The starting design is a helical minibinder of 64 residues, modelled with its third and fourth helices lying against a DUF3168 domain-containing protein from Paraburkholderia.

Target sequence: MANSINAIVRVALDPLVDDRVFPGAAPPNTPTPYIAYQRVGGADSDTLDGISTTRNARMQVAVWSTSCEASTVLMDQAMAALCGDAIKGKPIGEPVDAYEEATKLYGSRLDISIWYST

Starting binder sequence: DSFLDDLKSEADREEFKRALEMPAREMSRYIRENIKRLAGWGMEAFLRLLETYRAKAEEERRAQ

Modelled complex:
């Protein structure tokens, strides 16, 4: 599948938030906690023979909850799921806190670099 | 079952087999509570667990 990375990210995060994992943005009035993900880039696949079945995705993960503490815990769980030895994602920097005034929700965002096979 | 080769200890293999039999609600709780350890399994074993959870959760929603 051409976009199997989106499926990997979604299935890894689903059990953390009762399947409230959404591409791009969550629907309005989605109960918390929830997670949004978006592919925002990827490193060029560099091989000496010019053929590679391994690709890179830079995945932006945003987690949302009702307190800063809860969103921090949820981001730690998301990082454990994606950055552990199974998937081997690499965080790009540290999570960045966010607050959305319209919904009164606390968020955390992190880009994660993930290599995957097609 | 090549994903069982990702699980080098017999205890992990037995744990994996028990986890696959859990109902979806119990399985999601188990995954959340153990996410660091489970994410340290081999990729095939971890993804098999996650895909099994997703299938059970979908089936339970449809069976309302």
């Amino acid at each position: 599948m051409a976009n199997s990375i989106n499926a990997i990210v979604r299935v890894a995060l689903d059990p953390l938030v009762d399947d409230r994992v959404f591409p791009g943005a969550a629907p309005p009035n989605t109960p918390t906690p929830y997670i949004a993900y978006q592919r925002v880039g990827g490193a060029d696949s560099d091989t000496l023979d010019g053929i590679s079945t391994t690709r890179n995705a830079r995945m932006q993960v945003a987690v949302w909850s009702t307190s800063c503490e809860a969103s921090t815990v949820l981001m730690d769980q998301a990082m454990a799921a994606l950055c552990g030895d199974a998937i081997k994602g690499k965080p790009i920097g540290e999570p960045v806190d966010a607050y959305e005034e319209a919904t009164k929700l606390y968020g955390s965002r992190l880009d994660i670099s993930i290599w995957y096979s097609t | 079952d090549s994903f069982l080769d990702d699980l080098k200890s017999e205890a992990d293999r037995e744990e994996f087999k028990r986890a696959l039999e859990m109902p979806a609600r119990e399985m999601s709780r188990y995954i959340r509570e153990n996410i660091k350890r489970l994410a340290g399994w081999g990729m095939e074993a971890f993804l098999r667990l996650l895909e099994t959870y997703r299938a059970k959760a979908e089936e339970e929603r449809r069976a309302q």

Binder residues S28, I31, R32, L50 and Y53 surround target P15, while Y53 and R61 make polar bonds to target D19. At a second patch, binder I35 rests on target A80 and A81, F46 lies against target A86 and I87, and the backbone of A39 hydrogen-bonds to that of target D85 and A86.

All structures and binding changes here are computed predictions, unconfirmed by measurement. Each mutant is built on and compared with the best design so far, called the reference.

Upon the F46H+L50K swaps, the complex is predicted to form far less readily. The mutant has no reliable pose. Polar side chains probably suit the nonpolar surfaces under F46 (target A86, I87) and L50 (target V11, A12, P15) poorly, though either swap could be responsible.

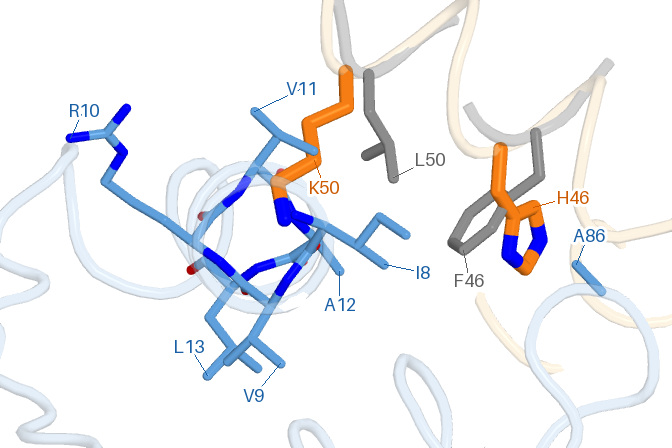
F46H+L50K is laid onto the reference pose near target V11, A12 and A86, with old side chains gray, new ones orange and target residues blue. The close-ups each come from a single predicted structure, whose polar contacts are dashed; the text follows the consensus of the predictions, so the two can differ.

With G42F+L50F introduced, predicted affinity falls sharply. Binder G42 only grazes target A86 in the reference, and the mutant cannot be placed with confidence. A ring might restrict the glycine's loop, or crowd target V11, A12 and P15 at position 50.

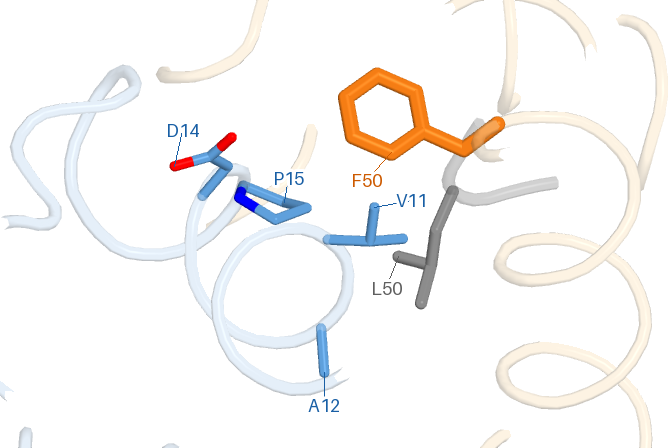
L50F is shown beside target V11, A12, D14 and P15.

In the K36M mutant, modelled recognition of the target is poorer than in the reference. Lysine just brushes target A80, whereas methionine packs against both D76 and A80. However, binder R32 stops packing on target P15, and A39 loses its contact with target A81 and its backbone bond to A86. These losses may outweigh the local gain.

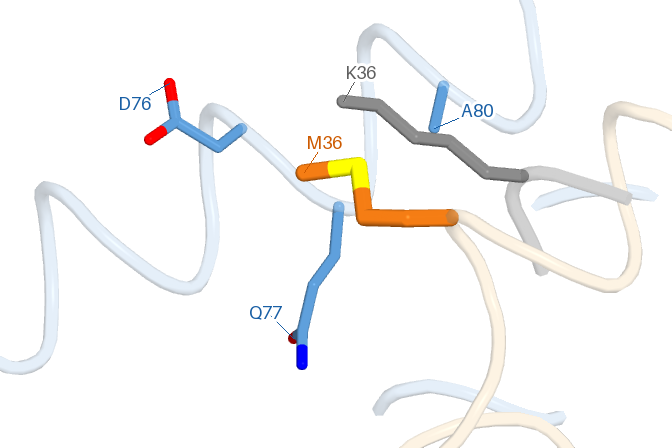
K36M is shown beside target D76, Q77 and A80.

Upon the F46L swap, the complex is expected to form far less readily. No dependable pose emerges. Since leucine is also hydrophobic, target A86 and I87 appear to need the size or flat face of a ring.

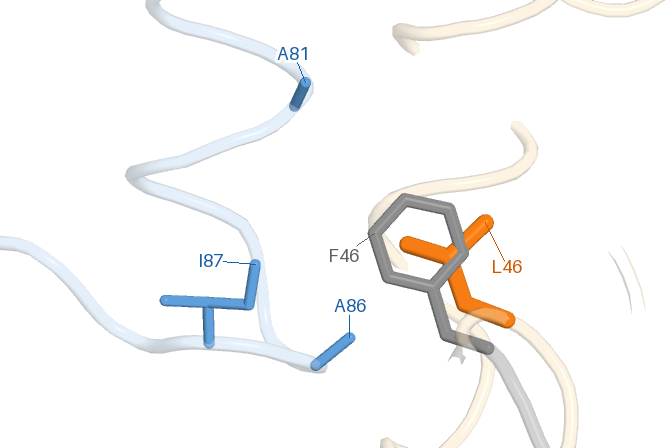
F46L is shown with target A81, A86 and I87.

With E21A+M22L introduced, computed affinity holds roughly steady. Neither position engages the target consistently before or after, and binder R32 loses its packing on target P15 at no evident cost.

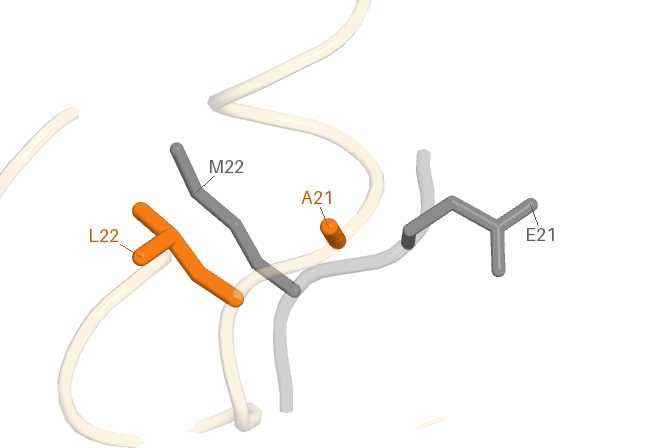
E21A+M22L is shown with no target residue near enough to draw.

In the M43R+F46Y mutant, predicted recognition improves, and this design becomes the reference. Arginine lies against target A86 as methionine did. Tyrosine keeps the ring on target A86 and I87 and adds a hydrogen bond to the backbone of target A81, while binder A39 and L50 lose their packing on target A81 and P15, respectively. The new bond is a plausible source of the gain, but neither swap is tested alone.

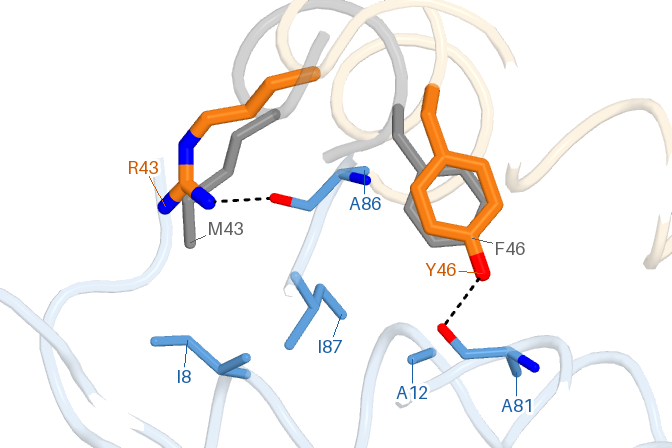
M43R+F46Y is shown with target I8, A12, A81, A86 and I87.

Upon the G40Q+L50A swaps, the modelled complex forms about as readily, so the reference stands. Glutamine rests on target D85, which glycine scarcely reached, and alanine keeps target V11 while trading A12 for P15. Binder S28 gains hydrogen bonds to target P15 and D18, and I35 reaches target L16. Against this, binder R32 and Y46 lose their bonds to the target backbone, and Y46 leaves target I87. The gains and losses may cancel.

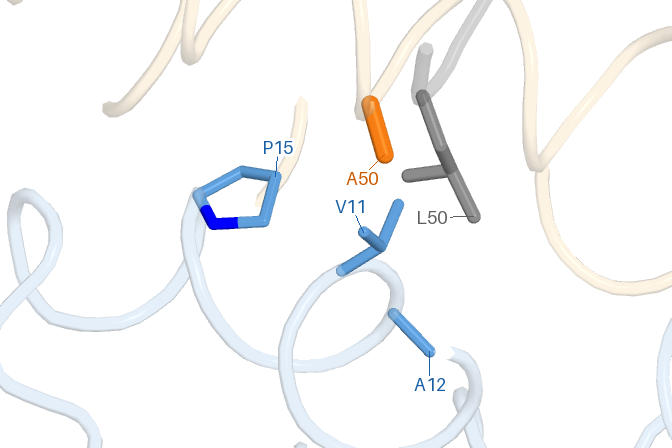
L50A is shown beside target V11, A12 and P15.

With R32N+R54Y introduced, predicted affinity falls steeply. The mutant's placement is uncertain. In the reference, binder R54 only skims target V11, but R32 bonds to the backbone of target P15, lies on L16 and forms a salt bridge with D18. Short, neutral asparagine is unlikely to do all this, although the tyrosine may also be harmful.

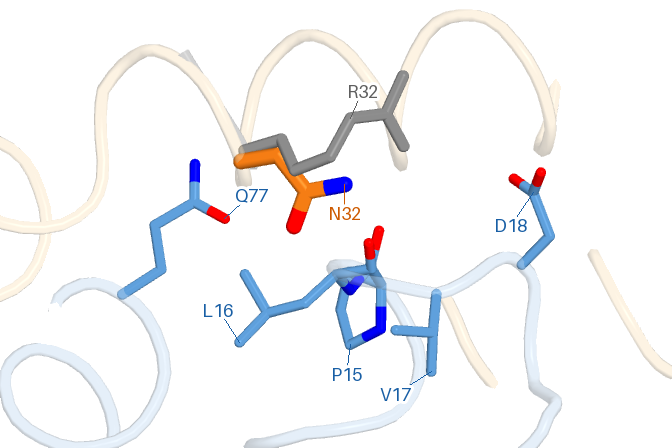
R32N is laid onto the reference pose near target P15, L16 and D18.

In the I31L+R54Y mutant, computed recognition is far poorer. No trustworthy pose is found. Leucine's different branching may fit target P15 less well than isoleucine's, or a ring may be awkward near target V11. R54Y is shared with the previous mutant, which casts suspicion on it without isolating it.

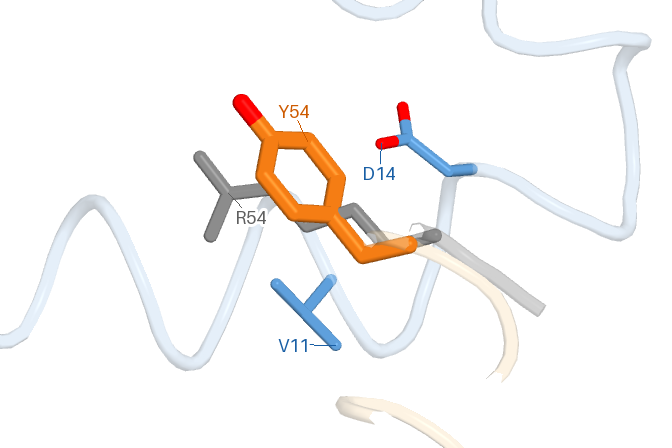
R54Y is shown beside target V11 and D14.

Upon the K36L+A39G swaps, the complex is predicted to form far less readily. Leucine sits more fully on target A80 than lysine did, and glycine bonds to the backbone of target A86 as well as D85. The visible loss is the salt bridge from binder R32 to target D18, which hardly explains so large a drop. Glycine may also destabilize the third helix.

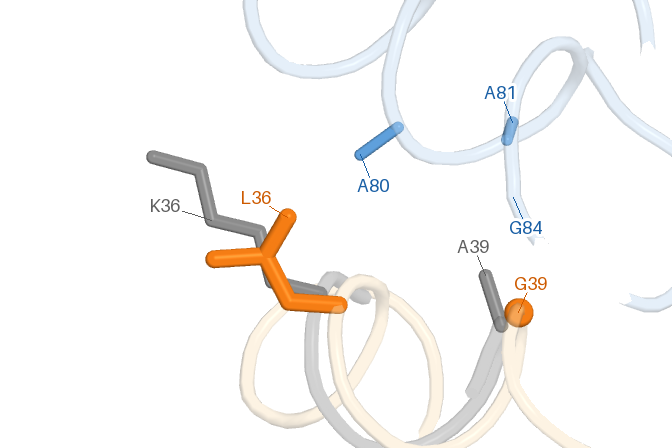
K36L+A39G is shown with target A80, A81 and G84.

With L47K introduced, modelled affinity falls. Leucine makes glancing contact with target M1, and lysine has no lasting contact at all. A nonpolar side chain seems preferable at this edge, though such a light touch is only a partial explanation.

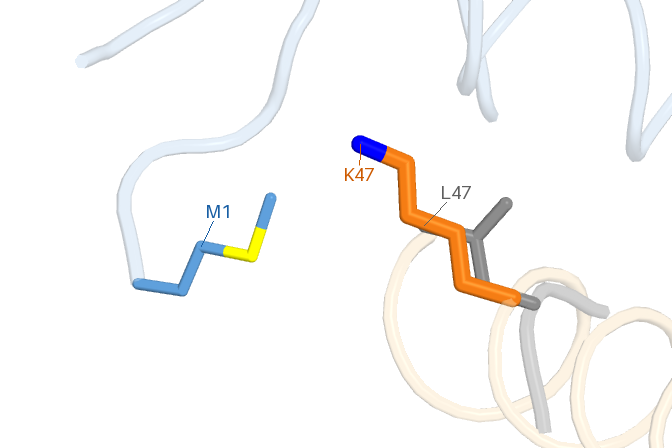
L47K is shown near target M1.

In the Y53F mutant, predicted recognition about equals that of the reference, which is kept. The ring still covers target D14 and P15 but loses both its packing and its hydrogen bond with target D19. The hydroxyl may be dispensable, or a new bond from binder S28 to the backbone of target P15 may compensate.

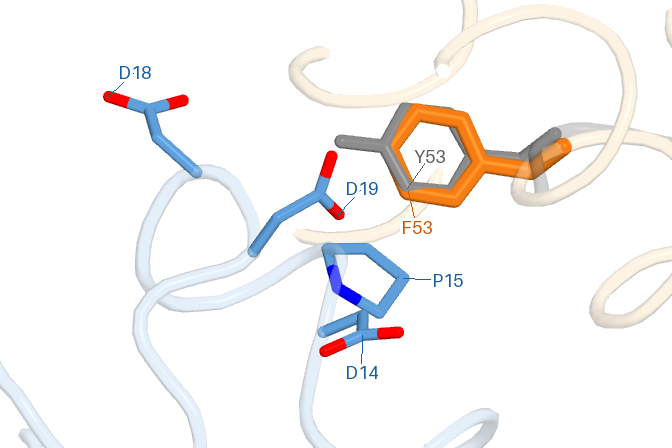
Y53F is shown with target D14, P15, D18 and D19.

Upon the E51D swap, the complex is expected to form about as readily, and the swap is not retained. Glutamate lies against target M1 and bonds to the backbone of A2, while the shorter aspartate only brushes these residues and target V11. The glutamate's contacts thus appear to contribute little.

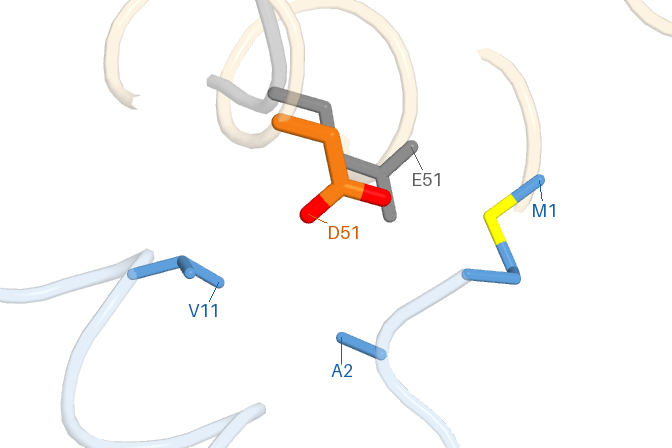
E51D is shown near target M1, A2 and V11.

With I35S introduced, computed affinity drops greatly. The mutant lacks a credible pose. Small, polar serine probably cannot replace isoleucine's cover of target A80 and A81, and it is also less favorable in a helix.

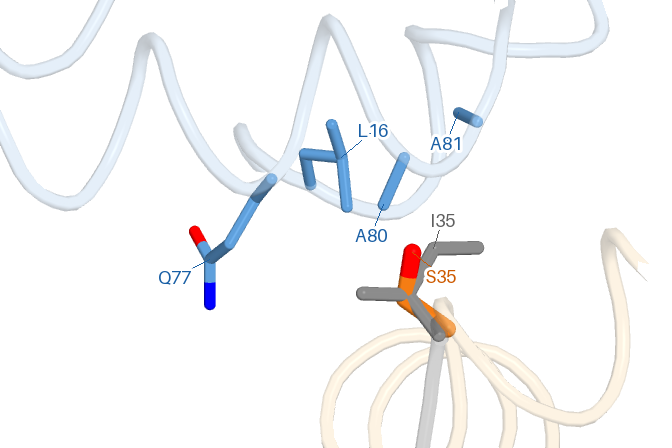
I35S is shown with target L16, Q77, A80 and A81.

In the R32Q+Y53W mutant, modelled recognition is far poorer. Its binding position is unresolved. Glutamine cannot form arginine's salt bridge with target D18, and tryptophan may be too bulky for tyrosine's place on target D14, P15 and D19. Both replacements of binder R32 accompany large losses, but each comes with another swap.

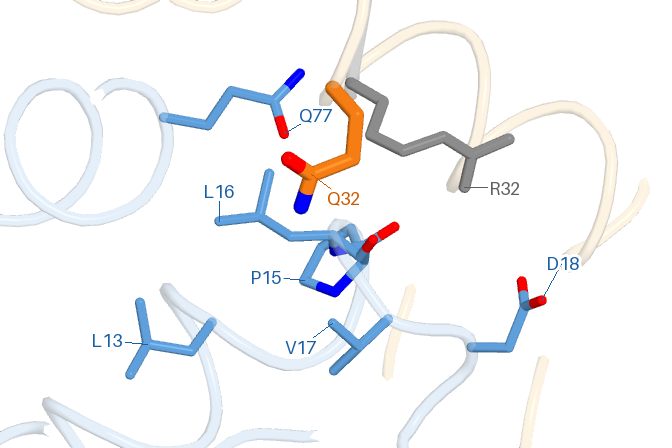
R32Q is laid onto the reference pose near target P15, L16 and D18.

Upon the A39S+R54L swaps, the complex is predicted to form far less readily. There is no firm pose from which to read a cause. Serine might disturb the backbone bond from binder position 39 to target D85, while leucine removes a positive charge near target V11 and the acidic D14.

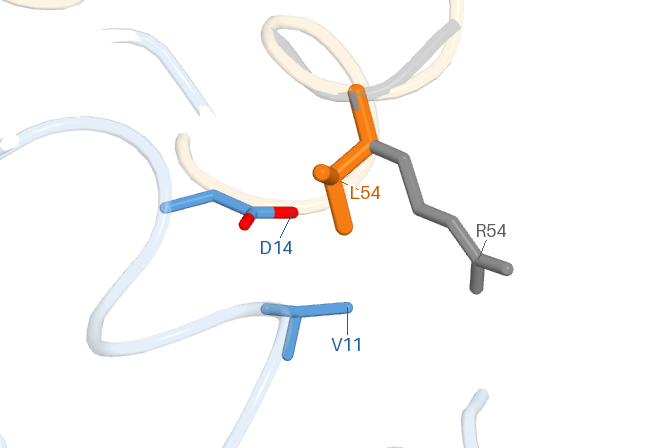
R54L is laid onto the reference pose beside target V11 and D14.

With I31F+L47I introduced, expected affinity falls. Phenylalanine stays on target P15, which also gains a hydrogen bond from binder S28 and packing from L50, while position 47 loses its faint contact with target M1. That loss echoes L47K, but the contacts do not clearly account for the decline.

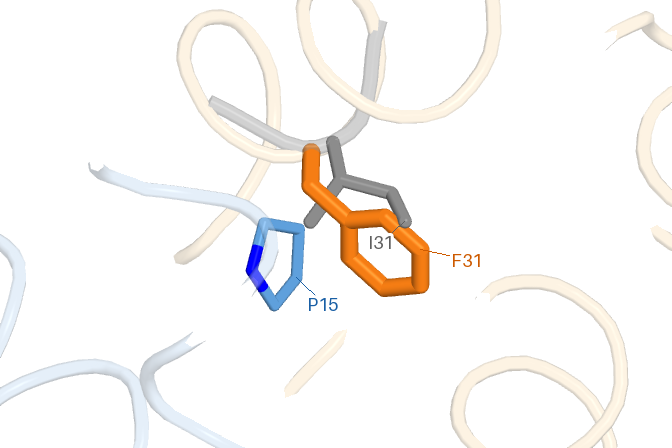
I31F is shown beside target P15.

In the M22L+R48Y mutant, predicted recognition improves, and both swaps pass into the new reference. Neither position has a persistent target contact before or after, so the contacts leave the gain unexplained. M22L made little difference alongside E21A, which hints at a role for R48Y, perhaps through the binder's own fold, without establishing it.

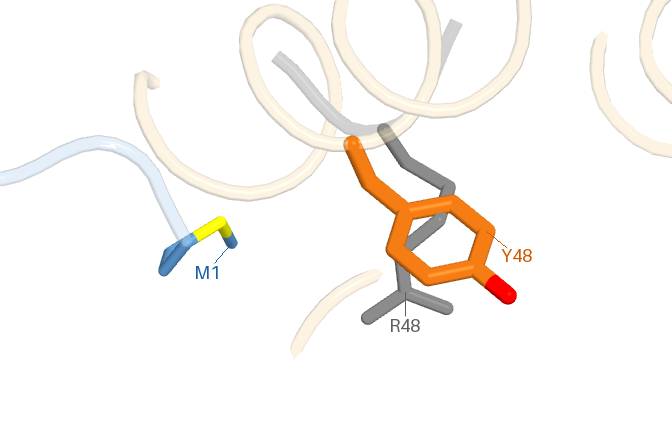
R48Y is shown with target M1.

Upon the Y53R swap, the modelled complex forms more readily, and this mutant becomes the reference. Arginine gives up tyrosine's packing on target D14 and D19, stays on P15, and replaces the hydrogen bond to D19 with a salt bridge. Binder L47 also settles against target M1, and E51 bonds to that residue's backbone. Since phenylalanine and tyrosine fare alike here, the gain plausibly comes from placing a positive charge by an acidic surface.

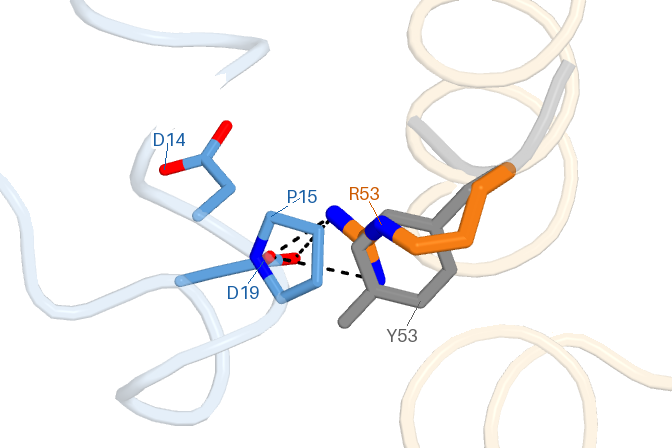
Y53R is shown with target D14, P15 and D19.

The best design overall carries M22L+M43R+F46Y+R48Y+Y53R. It is predicted to bind far better than the starting design, with a confidently modelled interface.

Final binder sequence: DSFLDDLKSEADREEFKRALELPAREMSRYIRENIKRLAGWGREAYLYLLETRRAKAEEERRAQ

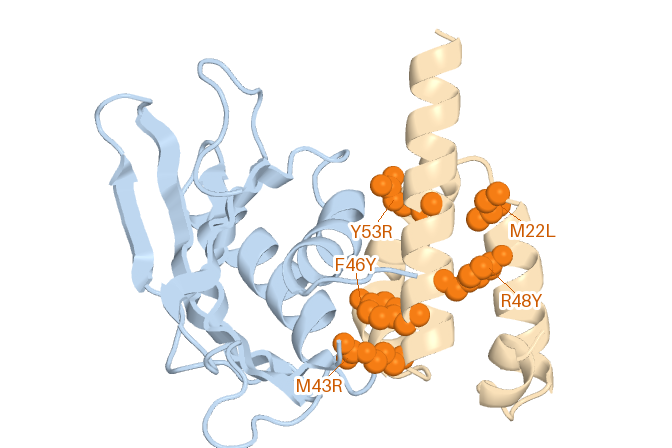
The whole final complex is shown with the target pale blue, the binder pale orange and the side chains that differ from the start as orange spheres.

The predictions favor a binder that covers two largely nonpolar patches on this target. Over target A80, A81, A86 and I87, they favor a substantial hydrophobic side chain at binder position 35 and a six-membered aromatic ring at 46, with the best result from Y46 together with R43. Alanine at binder position 39 is worth keeping, as its backbone pairs with the target loop at D85 and A86. Around target P15, they favor binder I31 and an aliphatic residue at 50, bordered by arginines: R32 bonds to the target backbone, R53 and R61 pair with target D19, and R54 pairs with target D14. Binder L47 suits the edge at target M1 and I8, while position 51 tolerates a shorter acid.

Single swaps argue against serine at binder position 35, methionine at 36, leucine at 46 and lysine at 47. Paired swaps warn, less specifically, against replacing I31, R32, A39, G42 or R54, and against lysine or phenylalanine at 50. Added contacts alone do not reliably improve predicted binding, particularly when existing polar bonds are lost in exchange.